Side-chain replacements in a minibinder against bacterial Hfq

The site on the bacterial RNA chaperone Hfq posed a mixed chemical problem. It combined leucines, aromatic rings, charged lysines and the backbone of a strand, so a partner had to cover nonpolar surface while accommodating the polar groups beside it. All structures and binding outcomes described here were computed, not measured.

Target sequence: MAEKQKHFGKKNWLVNLTGDNVVVVFLDSKKMSGKLLDVTQYELILKNNKIDSPIIIPKHAVKYVYGVAESNGEDND

Starting 69-residue binder: SNKRFLAVIILYDERGRPLYFDGYLYSDGSWFLAAYREEGDEDVEVEAPPHLRREAERRFREFLREHFQ

Backbone model:
């Protein structure tokens, strides 16, 4: 019961997603996928295969961010 | 029933500081948003202003509708 609560002494899940593949959904509902390299105070830093340099995304433009499950892609638990 | 972290919603308070909502979905279909504020190198769970919580909940329901239900 209590084990399911807050992140004890931890950062929010956005920081925990660092190093994982994510989808960033923008306020206009467009999407971008990539590896979350870093989270600064006001920005997300992504890397994808389409662009050689890191992509800088201001958090103000983001509707939400979620992680991409990398198992077989059929698991939706 | 297990809970899964699914998405983070980012909003800003009136001082321009980010407020993070970590969204969880339980096996029974219920869901929960935990709100956090950055405090130096740690996040502190807080009570969100009602208008920001309502907006975050709206976004999380939209996410769930599009991806999980």
């Amino acid at each position: 019961m209590a084990e399911k609560q807050k992140h004890f002494g931890k950062k929010n899940w956005l920081v925990n997603l660092t190093g994982d593949n994510v989808v960033v959904v923008f306020l206009d509902s467009k999407k971008m996928s990539g590896k979350l390299l870093d989270v600064t105070q006001y920005e997300l830093i992504l890397k994808n295969n389409k662009i050689d340099s890191p992509i800088i995304i201001p958090k103000h433009a983001v509707k939400y961010v979620y992680g991409v499950a990398e198992s077989n892609g059929e698991d939706n638990d | 029933s297990n809970k899964r972290f699914l998405a983070v919603i980012i909003l800003y308070d009136e001082r321009g500081r980010p407020l993070y909502f970590d969204g969880y979905l339980y096996s029974d279909g219920s869901w929960f948003l935990a709100a956090y504020r950055e405090e130096g190198d740690e996040d502190v769970e807080v009570e969100a202003p009602p208008h920001l919580r309502r907006e975050a909940e709206r976004r999380f329901r939209e996410f769930l509708r599009e991806h999980f239900q």

The binder's first strand paired with the target through a backbone hydrogen bond from V8 to target V65. Its second strand lay against target N12, W13 and L14, and its helix against target K63, Y64 and Y66. Each variant carried a single replacement and was compared with the parent, the best design up to that point.

K3E reversed a charge on the binder's first strand, where K3 had no stable contact with the target. The model rated the variant about as likely to bind as the parent. E3 found no steady partner either, which probably explained the indifference to charge.

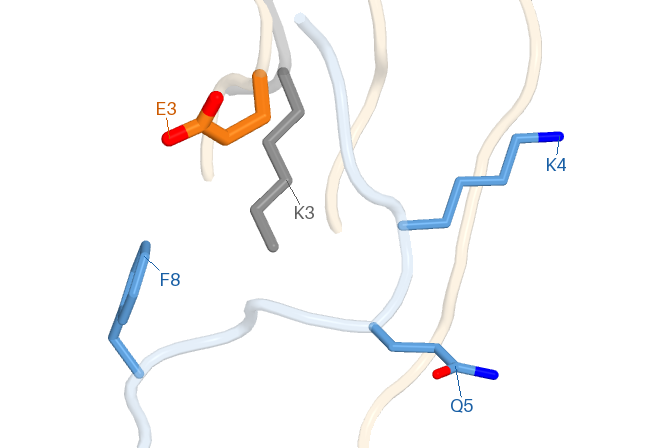
K3E near target K4, Q5 and F8, with the old side chain in gray, the new one in orange and target residues in blue. Throughout, dashed lines are the polar contacts of just the one model drawn; some don't hold up in repeat predictions, and the text doesn't count them.

E38S shortened a binder loop residue that had only grazed target Q41 and K59. Predicted binding was essentially unchanged. S38 made no lasting contact, while binder Y36 gained packing against target K11. The glutamate had apparently contributed little.

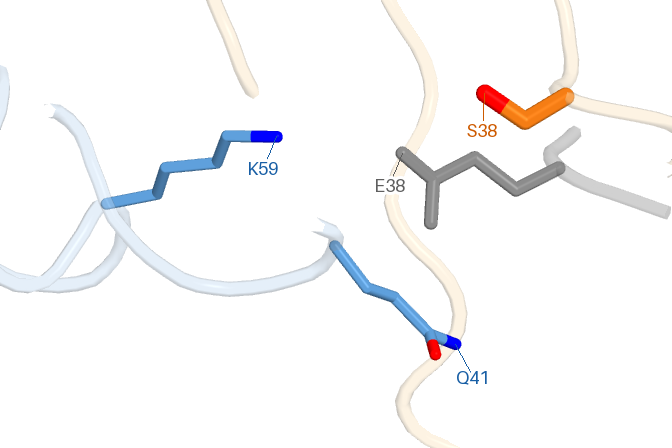
E38S with target Q41 and K59.

I10K put a charge on the first strand, where the isoleucine had packed against target L14 and K59. By the model, this variant was far less likely to bind, and it could not be placed on the target with confidence. A lysine was presumably ill suited to lying between a leucine and another positive side chain.

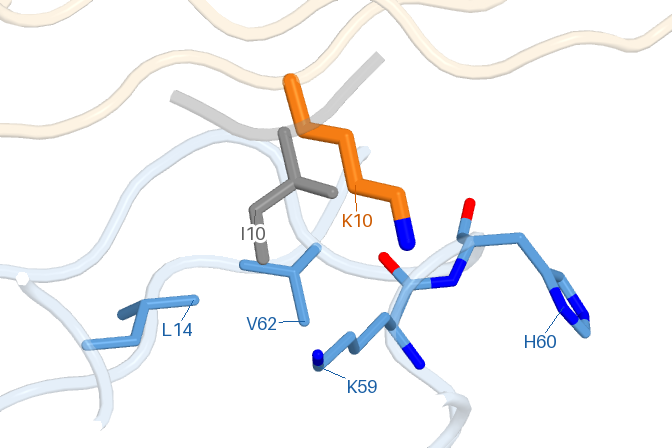
I10K with target L14, K59, H60 and V62.

A7E lengthened a first-strand residue that had lightly touched target V65 and Y66. Binding became much less likely in the model. E7 did pack against target Y64 and Y66, but this probably left a carboxylate partly shielded from water, with no positive charge to offset the cost.

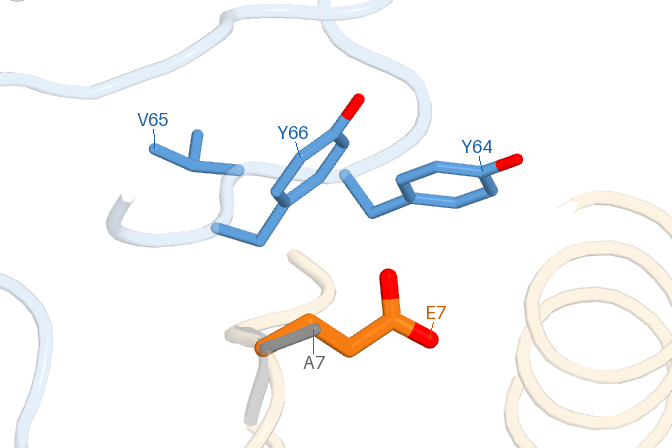
A7E beside target Y64, V65 and Y66.

D22T changed a second-strand residue that had packed against target N12 and W13 and hydrogen-bonded to the W13 backbone. The model judged the variant less likely to bind. T22 only brushed W13, and the binder shifted. Binder Y20 lost its packing on target N12, and binder D43 its hydrogen bond to that residue's backbone. The aspartate, well suited to accepting a bond from a backbone amide, seemed to have held this region in position.

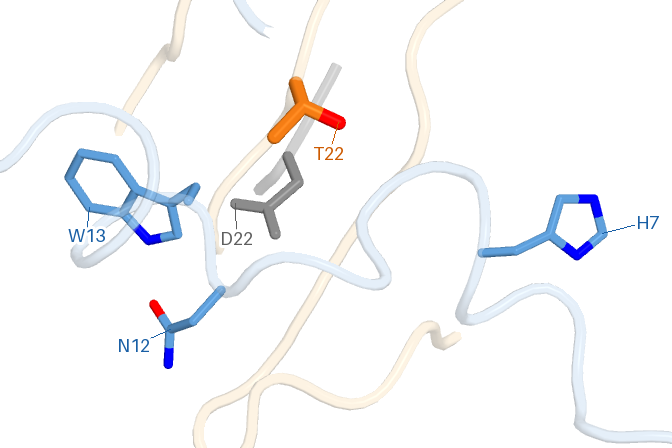
D22T with target H7, N12 and W13.

R59A truncated an arginine on the binder's helix that had hydrogen-bonded to the backbone of target V62 and K63 and packed against K63. The result was less likely to bind, by the model. A59 scarcely reached target Y64, and binder E66 lost its hydrogen bond to that tyrosine. Binder I9 gained packing on Y64, and I10 gained packing on V62 and a backbone hydrogen bond with K63. These gains apparently could not make up for the arginine's long reach to the target backbone.

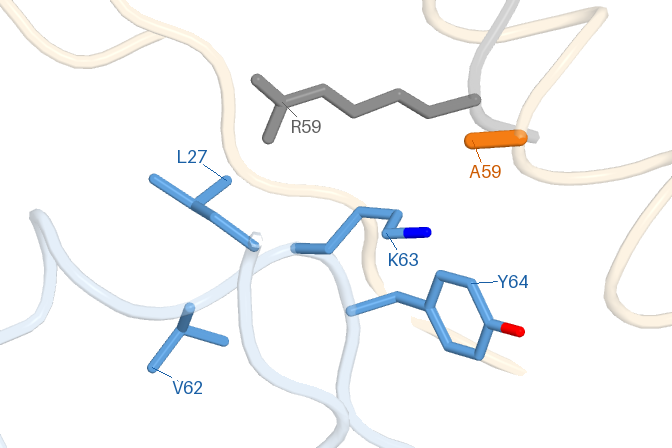
R59A with target L27, V62, K63 and Y64.

G16F added a ring to the second strand, where the glycine had made slight contact with target Y42. The predicted likelihood of binding stayed about the same. F16 also just skimmed Y42, so the added bulk seemed to cover little new surface.

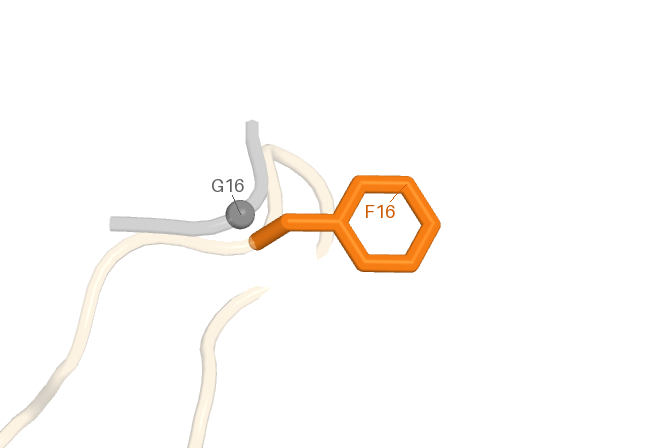
G16F, with no target residue close enough to be drawn.

A7M returned to the binder alanine that lightly touched target V65 and Y66. The model found this variant more likely to bind, and it became the parent. The binder shifted, and M7 packed against target Y64 and Y66. Glutamate had reached the same rings with the opposite result, suggesting that the benefit depended on filling this space with a flexible, nonpolar side chain.

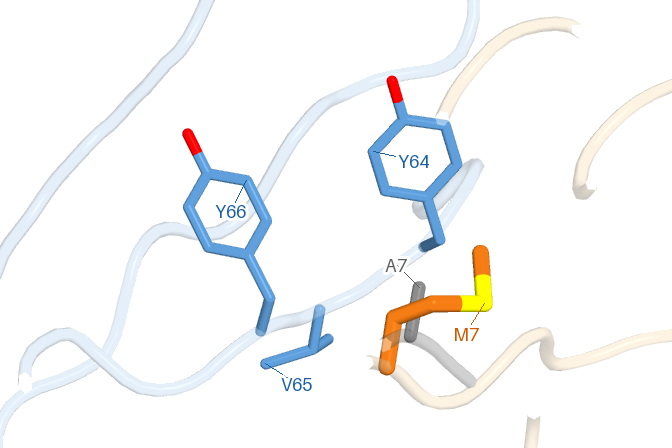
A7M beside target Y64, V65 and Y66.

D28Q removed the charge from a binder loop residue that formed a salt bridge with target K4 in the new parent. The variant was neither more nor less likely to bind, by the model. Q28 had no steady contact, and the binder moved on the target. The bridge had probably been worth little, as is common for ion pairs exposed to water.

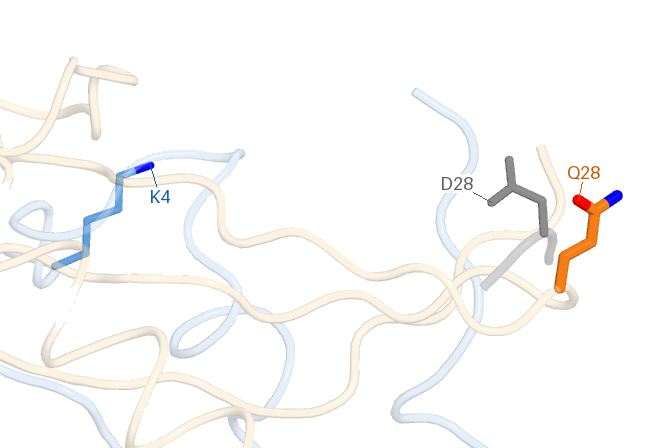
D28Q with target K4.

E62P placed a proline in the binder's helix, where the glutamate had formed a salt bridge with target K63. In the model, binding became less likely. P62 held no contact, and the hydrogen bonds from binder E66 to target Y64 and from binder H67 to target Y66 also disappeared. Proline lacks the amide hydrogen that a helix relies on, so distortion may have mattered as well as the lost charge. This variant could not separate the two.

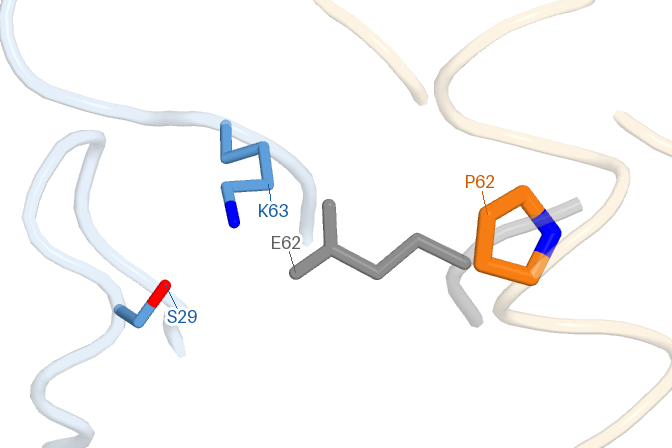
E62P with target S29 and K63.

N2S altered a residue near the binder's amino terminus that had no persistent target contact. It left predicted binding about level with the parent. S2 was equally unengaged. Elsewhere, binder Y20 packed against target K59 and binder E38 formed a salt bridge with it, without evident benefit.

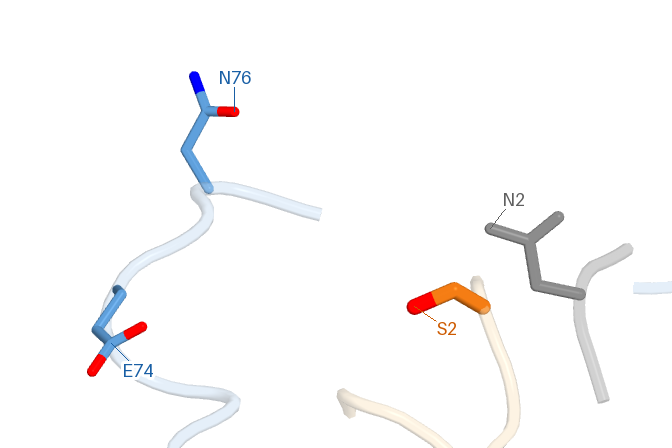
N2S near target E74 and N76.

I9Y enlarged a first-strand residue that had been in marginal contact with target K63 and Y64. The model made this variant far less likely to bind and gave no reliable arrangement of the complex. The contacts offered no explanation, although a bulky ring could have disturbed the strand or its packing within the binder.

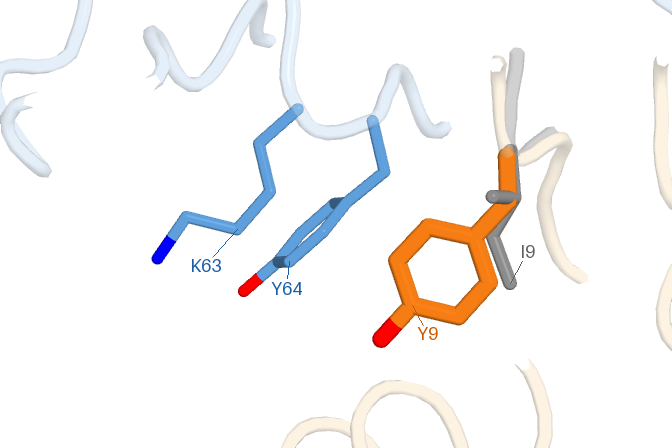
I9Y with target K63 and Y64.

Y12F removed the hydroxyl from a first-strand tyrosine that, in the parent, packed against target K59 and H60 and hydrogen-bonded to the H60 backbone. This variant was more likely to bind, by the model, and took over as parent with M7 retained. F12 kept the packing on K59 and H60 and also lay against target Y42, as Y12 had in the starting design. The ring may have settled better without a hydroxyl to satisfy, outweighing the lost hydrogen bond.

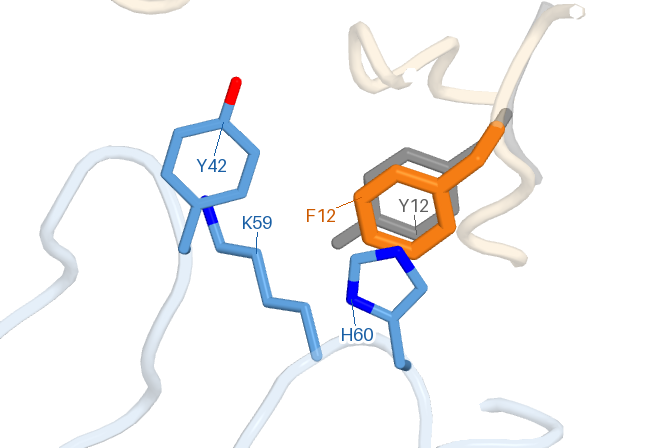
Y12F with target Y42, K59 and H60.

K3R kept the positive charge at a binder position that still lacked a stable target contact. The model saw no real difference in the likelihood of binding. The binder shifted, but R3 remained without a partner. As with glutamate, the side chain seemed to lie outside the working interface.

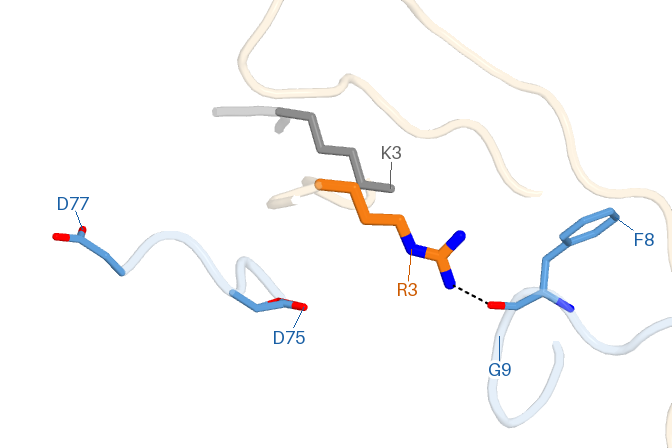
K3R near target F8, G9, D75 and D77.

I9Y was tried again, now alongside both M7 and F12, with binder I9 still only brushing target K63 and Y64. Once more the variant was much less likely to bind in the model, and its placement was uncertain. The repeat suggested that light contact with the target did not make a position free to change.

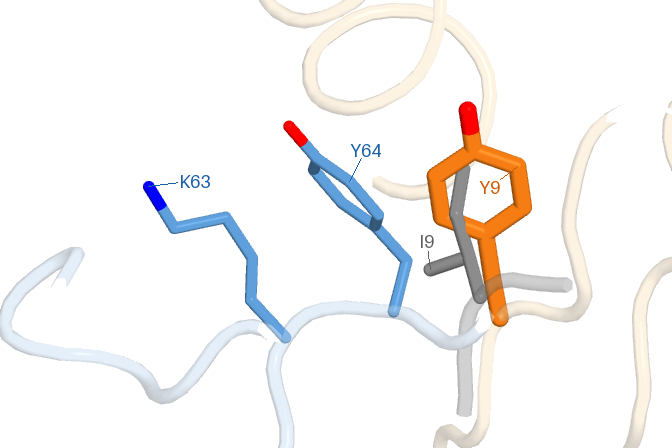
I9Y in the parent carrying F12, with target K63 and Y64.

E38P stiffened the binder loop at a glutamate that now grazed target N12. Predicted binding held roughly steady. P38 made no lasting contact, the binder shifted, and binder Y20 gained packing on target N12. Since serine had also been tolerated, this position appeared to ask little of its side chain.

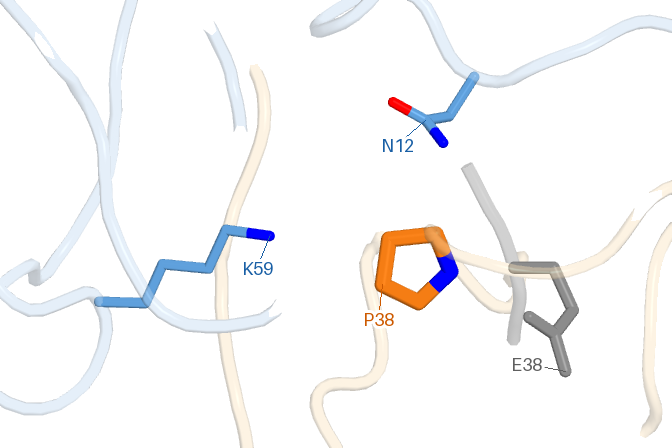
E38P with target N12 and K59, the old binder laid onto the new pose.

The best design overall carried A7M and Y12F. By the model, it was far more likely to bind than the starting design, and its interface was predicted with confidence.

Final binder sequence: SNKRFLMVIILFDERGRPLYFDGYLYSDGSWFLAAYREEGDEDVEVEAPPHLRREAERRFREFLREHFQ

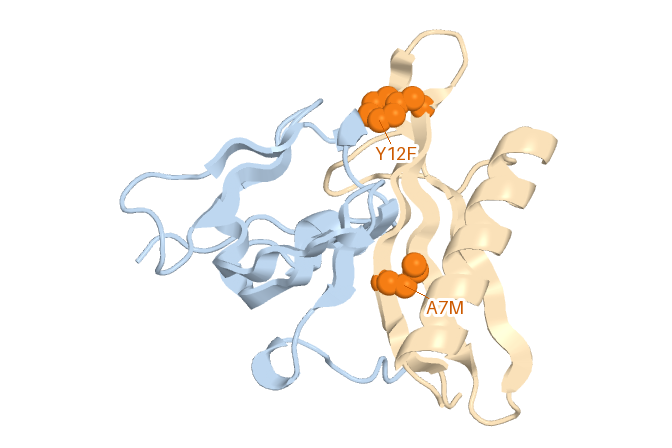
The final complex, with the target in pale blue, the binder in pale orange and the side chains that differ from the start as orange spheres.

For this target, the predictions favored a nonpolar first strand on the binder: methionine at position 7 against target Y64 and Y66, isoleucine at 9 and 10, and phenylalanine at 12 against target Y42, K59 and H60. They also favored keeping polar anchors, with binder D22 at the target W13 backbone, and binder R59 and E62 at the backbone and charge of target K63, respectively.

Other contacts were present in the final model but never tested by replacement. Binder F5, V8 and Y24 covered target W13, V8 paired with target V65, and binder Y20 bridged target L14 and K59. Binder F63, E66 and H67 engaged target Y64 and Y66.

The predictions disfavored glutamate at binder position 7, lysine at 10, tyrosine at 9, threonine at 22, alanine at 59 and proline in the helix at 62. Binder positions 2, 3, 16, 28 and 38 tolerated the replacements tried, with no predicted gain.